Reading a nanobody interface on an archaeal molybdopterin oxidoreductase

The starting design is a nanobody that lays its CDR3 loop along a strand of the target, a molybdopterin oxidoreductase from Archaea. Every structure and outcome here is a model's prediction, not an experimental measurement.

Target sequence: MKNEIICISCPLGCYLTVNHNQNKLKNVIGNRCSLGLNYAKKEILNPERTLTTTVKVSNGNLPLVSVKTSQPIPKNKIFSAMKLLAKIKIDAPVEIGEKIIQNIFDTNANVIATKNIIKMKK

Starting nanobody: QVQLQESGGGLVQAGGSLRLSCAASGYTFSTYTLGWYRQAPGKEREFVAAIFPLGNTKYADSVKGRFTISRDNAKNTVYLQMNSLKPEDTAVYYCAAARGYTLDFKYWGQGTQVTVSS

The two are predicted to dock like this:
Amino acid sequence: MKNEIICISCPLGCYLTVNHNQNKLKNVIGNRCSLGLNYAKKEILNPERTLTTTVKVSNGNLPLVSVKTSQPIPKNKIFSAMKLLAKIKIDAPVEIGEKIIQNIFDTNANVIATKNIIKMKK
Amino acid sequence: QVQLQESGGGLVQAGGSLRLSCAASGYTFSTYTLGWYRQAPGKEREFVAAIFPLGNTKYADSVKGRFTISRDNAKNTVYLQMNSLKPEDTAVYYCAAARGYTLDFKYWGQGTQVTVSS
Repeated sequence: MKNEIICISCPLGCYLTVNHNQNKLKNVIGNRCSLGLNYAKKEILNPERTLTTTVKVSNGNLPLVSVKTSQPIPKNKIFSAMKLLAKIKIDAPVEIGEKIIQNIFDTNANVIATKNIIKMKK
Repeated sequence: QVQLQESGGGLVQAGGSLRLSCAASGYTFSTYTLGWYRQAPGKEREFVAAIFPLGNTKYADSVKGRFTISRDNAKNTVYLQMNSLKPEDTAVYYCAAARGYTLDFKYWGQGTQVTVSS
């Protein structure tokens, strides 16, 4: 398989041609330094994405709180992360920046709240 | 006011077994991570085991295979089954709770003494 990407690791913006077979890198053409090679490896072999979603909240002014991963996590762990987060419920109040999950799937990323949720009086 | 109270500590011979309990009151901990820590004299408090809200567990390497953490959400209680006890397991054992799926324990019990004689 062949992909053409622009390296964004430095201001040069090298135009890279990446040849690969599934998850195995065959070669990279067009890089001027190791940054371009490393960029191609990461994007093709080990893609990462920031996950944003919601978590259920009990006793809050809203039934859900928005959350995100504190850093990108491997793309192949996104589905598992979504499944786990769909099962989780936390009690209000929730504060912006509060850790909901620590070190999700050993990625060193936390899942943090991105909104305040105040506790509802019953 | 959230309170944690450990029980089940005592004196036991090496190779023996002991089951610790920790009852929570003042709030329901079903959405909390529950755990056990221990502190031997002159040492820092160390992690022993944790059980997360969905039932998955984590253990310190020194206790894997010998200790089992469990929880009963209906009784608001966490347990630590300790088998094949060694003198180095002698410590004050503390029950703890943290919000969500974290090990940021903010609620602590008073501790229960476990003494393992050789």

Numbering runs sequentially along each chain, not by an antibody scheme. In CDR3, binder Y101 forms backbone hydrogen bonds with target I100 and Q102 and leans against target I88 and I101. Binder T102 rests on the same strand, and L103 makes a backbone hydrogen bond to target Q102. Binder R99 and D104 form salt bridges with target E98 and K99, respectively. Binder T31 in CDR1 meets target K89, and L54 in CDR2 meets target K87.

Each round mutates the parent, the best design so far. Mutated positions always belong to the binder.

Imagine the parent with Y to D at position 27 and T to S at position 102. How would its affinity compare?

Prediction: much lower. Y27 in CDR1 only grazes target K119, while T102 lies against target K99, I101 and Q102. The variant cannot be placed reliably. Losing threonine's methyl group or replacing a ring with a charge could each matter, but their effects cannot be separated. The parent stays.

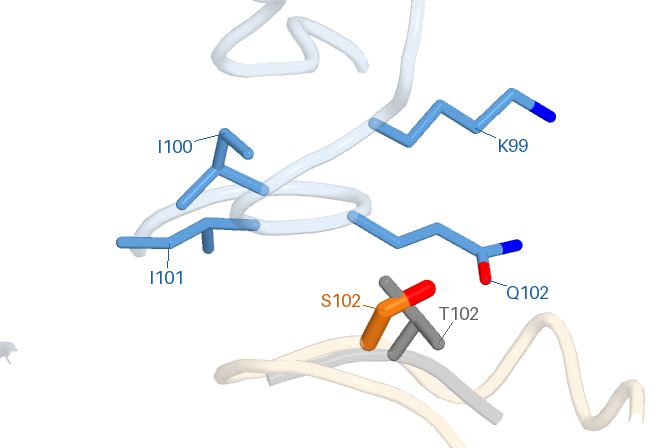
T to S at position 102 near target K99, I101 and Q102, with the old side chain gray, the new one orange and target residues blue. In every panel, a dashed line is a polar contact in that particular model; the discussion ignores those that don't recur across predictions.

Does G to F at position 100 leave the nanobody binding better or worse?

Prediction: far better. Glycine, having no side chain, only brushes target I90 and I100. Phenylalanine settles against both and against target E98, although binder L54 loses touch with target K87. The ring probably covers a hydrophobic patch that glycine leaves open. This variant becomes the parent.

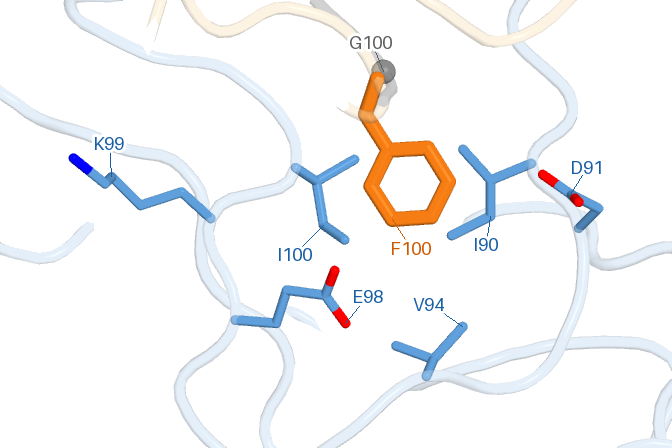
G to F at position 100, with target I90, E98 and I100.

Good or bad for binding: Y to W at position 101?

Prediction: neither. Tryptophan keeps tyrosine's contacts with target I88 and I101 and the backbone bonds to the strand, while binder L54 slips off target I88. The larger ring finds no new partner, so it seems to add little. The parent keeps tyrosine.

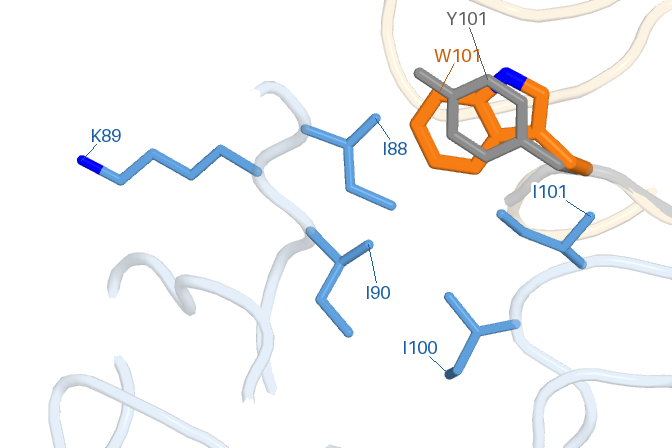
Y to W at position 101, with target I88, I100 and I101.

What is the verdict on T to D at position 31: tighter, looser or the same?

Prediction: much looser. In this parent, T31 nestles against target I90 and D91 and hydrogen-bonds to D91. Aspartate keeps only a bond to that residue's backbone, and its negative charge is probably unwelcome beside another aspartate. Binder T102 and D104 gain hydrogen bonds to target Q102, but contacts with target I88 and K99 are lost. Threonine stays.

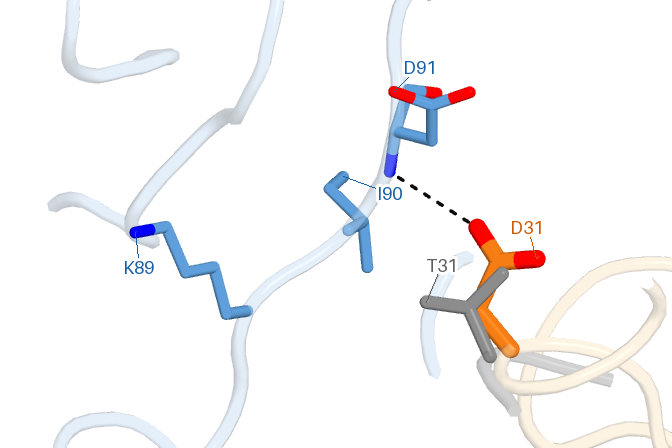
T to D at position 31, with target K89, I90 and D91.

Does F to M at position 100 improve binding, or is it a liability?

Prediction: a large liability. Methionine touches the same target residues, I90, E98 and I100, so the contacts do not explain the drop. A flat, rigid ring may fit this surface better than a flexible chain. The mutation is dropped.

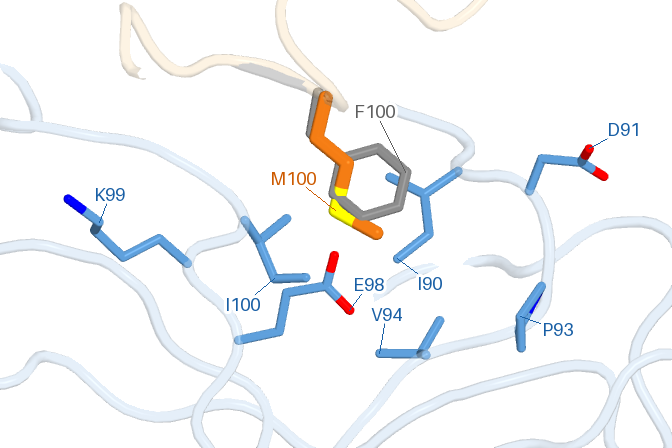
F to M at position 100, with target I90, E98 and I100.

Picture Y to E at position 27 together with R to N at position 99. How would affinity compare with the parent's?

Prediction: much lower. Y27 hardly reaches target K119, but R99 bonds to the backbone of target P93 and pairs with target E98. No dependable pose emerges. Short, neutral asparagine cannot form that salt bridge, though the new glutamate may share the blame. Neither mutation is kept.

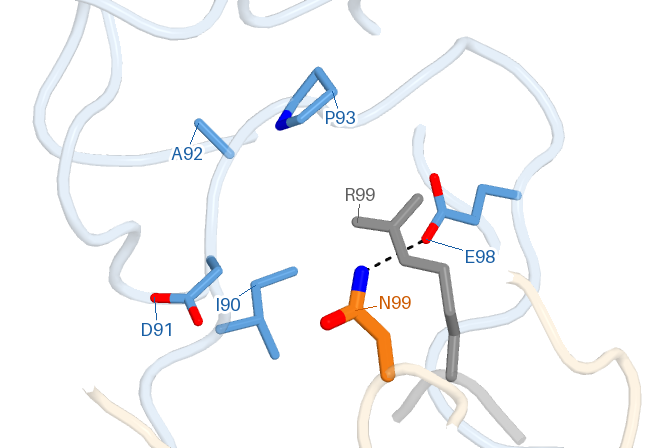
R to N at position 99, with target D91, P93 and E98.

Is binding better or worse with R to Q at position 99?

Prediction: far worse. Again the binder finds no convincing placement, and this time position 99 alone is responsible. Glutamine can donate hydrogen bonds, but it seems to lack the charge and reach to link target E98 and P93. Arginine stays.

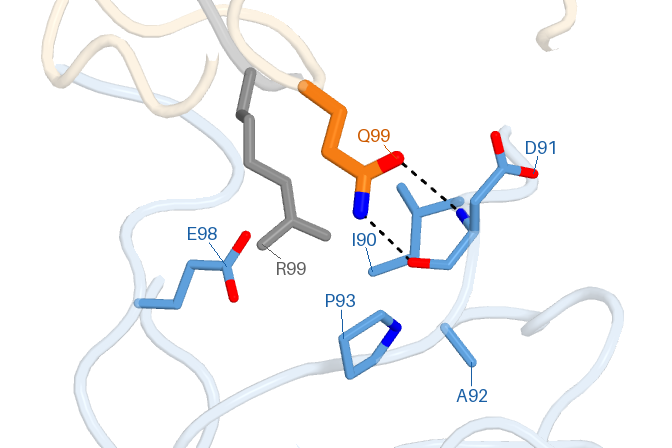
R to Q at position 99, with target D91, P93 and E98.

Good or bad for binding: P to M at position 53 plus Y to W at position 101?

Prediction: good. P53 in CDR2 has no lasting target contact, whereas methionine reaches target I88. W101 keeps tyrosine's contacts and adds L84 on the target's helix, and binder L54 regains target K87. Since tryptophan alone was neutral, the gain probably comes from methionine or from the pair closing around this hydrophobic patch. Both carry forward.

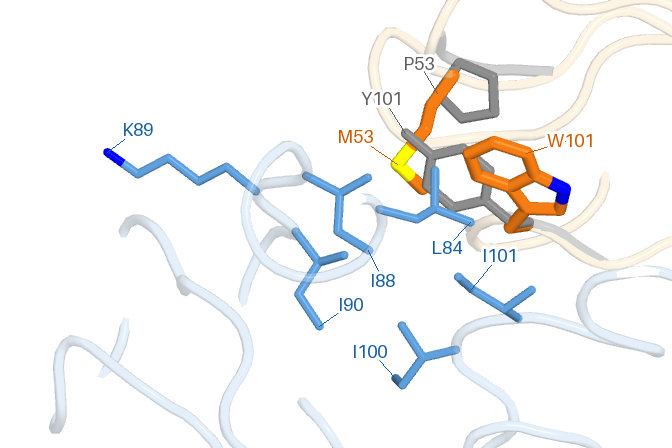
P to M at position 53 and Y to W at position 101, with target L84, I88 and I101.

Tighter, looser or the same with Y to F at position 27?

Prediction: tighter. Tyrosine now skims target D91, and phenylalanine makes no persistent target contact. Its neighbors gain instead: binder T28 touches and hydrogen-bonds to target D91, and T31 also rests against it. Removing the hydroxyl may let CDR1 settle closer. This is the new parent.

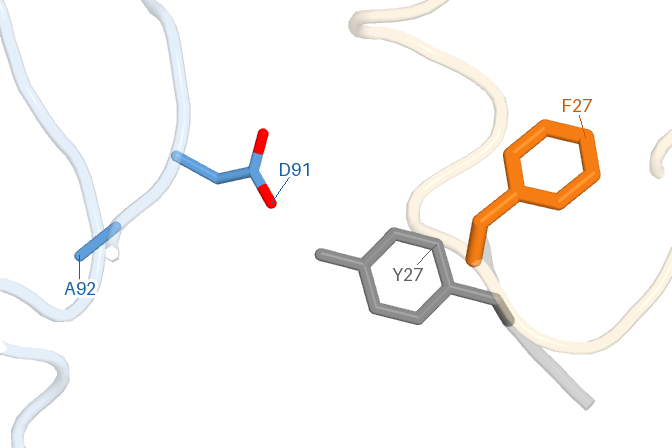
Y to F at position 27, with target D91 and A92.

Is T to K at position 31 an improvement or a liability?

Prediction: a liability. Lysine stretches along target K89, I90 and D91 and bonds to the K89 backbone, but gives up threonine's hydrogen bond to D91. Binder T28, M53 and R99 also lose close contact with target D91, I88 and E98, respectively. The long chain seems to unsettle the surrounding fit. The parent is unchanged.

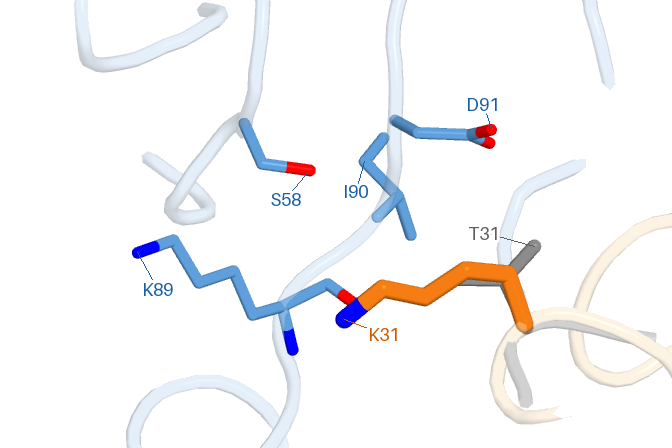
T to K at position 31, with target K89, I90 and D91.

Suppose the parent gains Y to L at position 32 and F to Y at position 100. How would its affinity compare?

Prediction: much lower. Neither residue at position 32 holds a target contact. Y100 stays on target I90 and I100 and bonds to the D91 backbone, but leaves E98. Binder T102 gains a bond to target Q102, while T31 lets go of target D91 and R99 loses the salt bridge it now makes there. The added hydroxyl may intrude, or Y32 may support the loops. Both mutations are discarded.

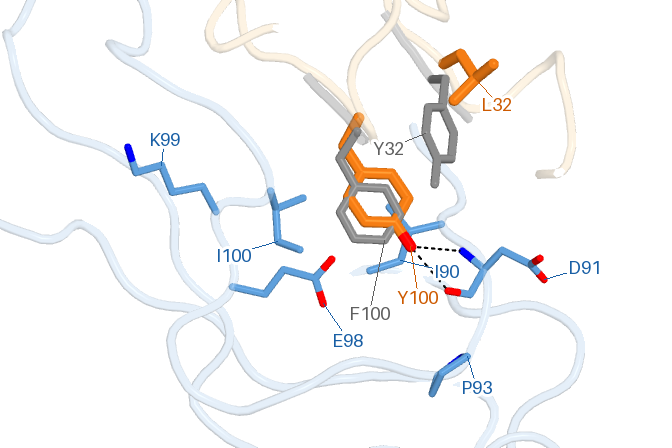
F to Y at position 100 and Y to L at position 32, with target I90, D91 and I100.

With R to Y at position 99, how well does the nanobody hold the target compared with the parent?

Prediction: far less well. The parent's arginine pairs with target D91 and E98 and bonds to the backbone of target D91 and P93. With tyrosine, the pose becomes uncertain. Bulk and a hydroxyl apparently cannot replace a positive charge between acidic residues. Arginine remains.

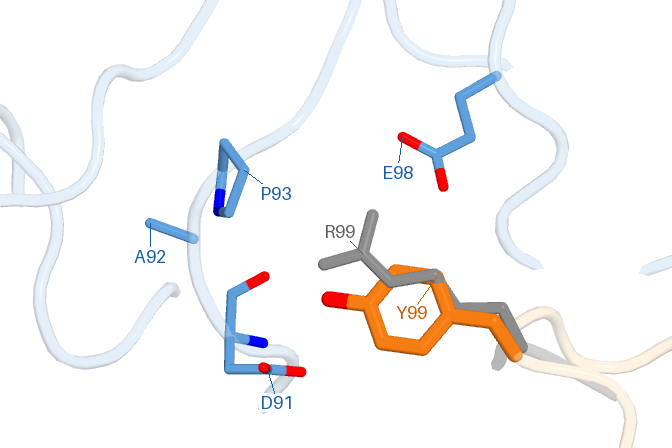
R to Y at position 99, laid onto the earlier design's pose, with target D91, P93 and E98.

Good or bad in the current parent: F to M at position 100?

Prediction: bad, though less severely than before. Methionine holds target I90 and I100 but loses E98. Binder T31 leaves target D91, and R99 loses its salt bridge there, suggesting that the ring also steadies its neighbors. Phenylalanine stays.

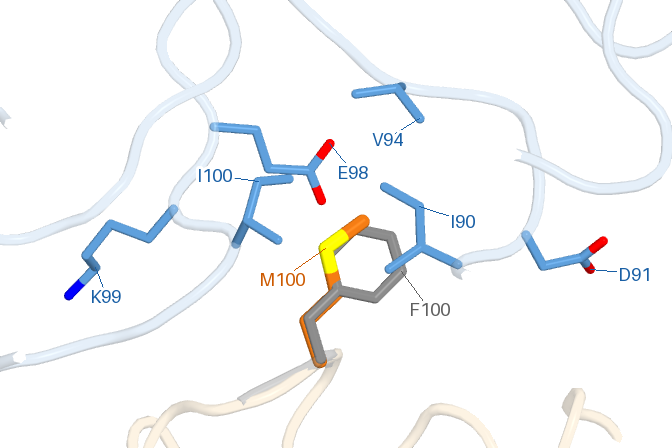
F to M at position 100, with target I90, E98 and I100.

What is the verdict on T to R at position 31: tighter, looser or the same?

Prediction: looser. Arginine reaches beyond threonine, bonding to target S58 and the K89 backbone and forming a salt bridge with target D91. However, binder R99 loses its own bridge to D91 and its snug fit against target E98, and M53 leaves target I88. The new contacts appear to come at the expense of better ones. The parent stands.

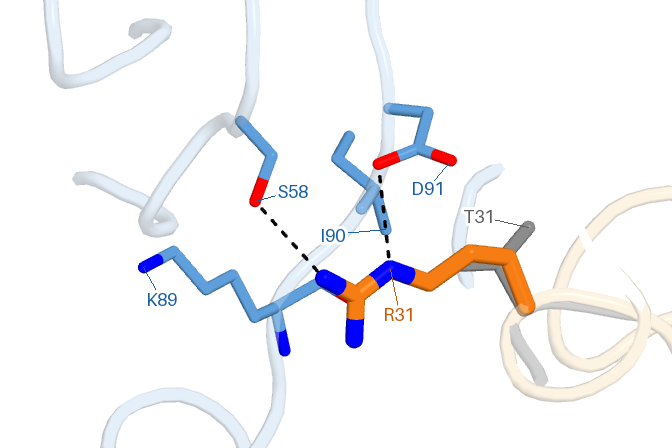
T to R at position 31, with target S58, K89 and D91.

Does D to E at position 104 help binding, or is it a liability?

Prediction: neither; it is about neutral. Both acids form a salt bridge with target K99, and the longer glutamate also lies against it. Charge seems to matter more than length here. The parent keeps aspartate.

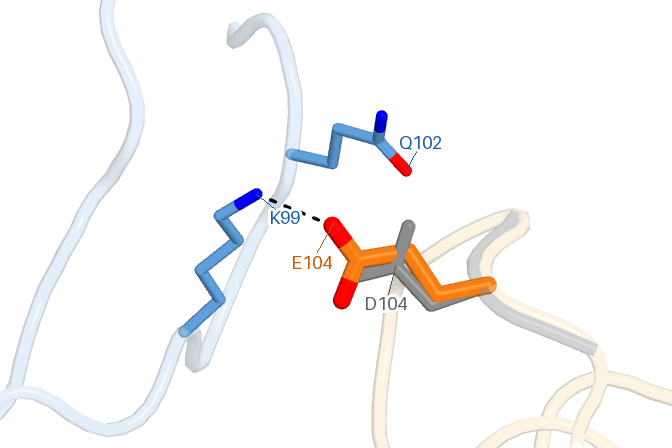
D to E at position 104, with target K99 and Q102.

Imagine a binder differing from the parent only by F to D at position 100. How would its affinity compare?

Prediction: much lower. Phenylalanine covers target I90, E98 and I100, whereas the aspartate variant has no trustworthy pose. A small acid probably suits neither the isoleucines nor the nearby negative charge. It is not kept.

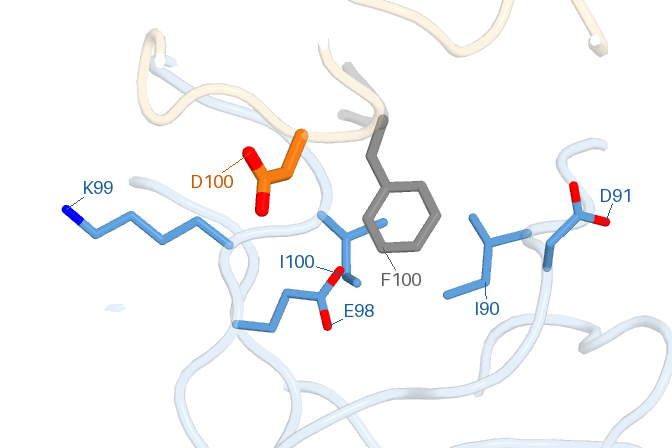
F to D at position 100, with target I90, E98 and I100.

The best design overall carries Y to F at position 27, P to M at position 53, G to F at position 100 and Y to W at position 101. It is predicted to bind far better than the start, with a confidently modelled interface.

Final nanobody: QVQLQESGGGLVQAGGSLRLSCAASGFTFSTYTLGWYRQAPGKEREFVAAIFMLGNTKYADSVKGRFTISRDNAKNTVYLQMNSLKPEDTAVYYCAAARFWTLDFKYWGQGTQVTVSS

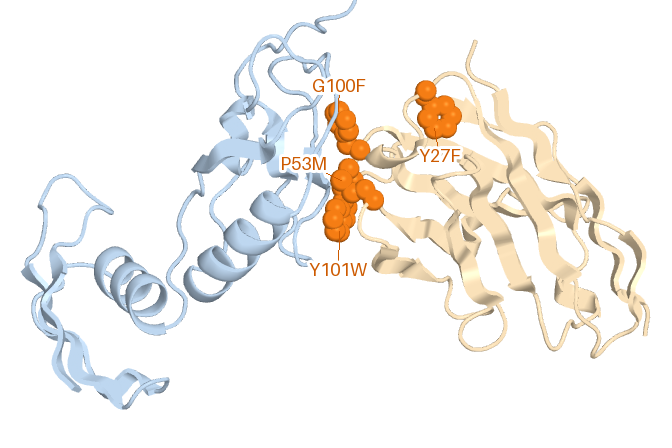
The final complex, with the target pale blue, the binder pale orange and side chains that differ from the start as orange spheres.

The predictions favor a CDR3 whose backbone pairs with target I100 and Q102, with arginine at binder position 99 between target D91 and E98 and phenylalanine at 100 over target I90 and I100. They favor binder M53 and W101 together on the hydrophobic surface around target L84 and I88, and accept either acid at binder position 104 opposite target K99. In CDR1, they prefer phenylalanine at 27 and small, neutral threonine at 31 beside target D91. They argue against uncharged replacements for binder R99, against glycine, methionine or aspartate at 100, and against either charge at 31, even when it brings new contacts.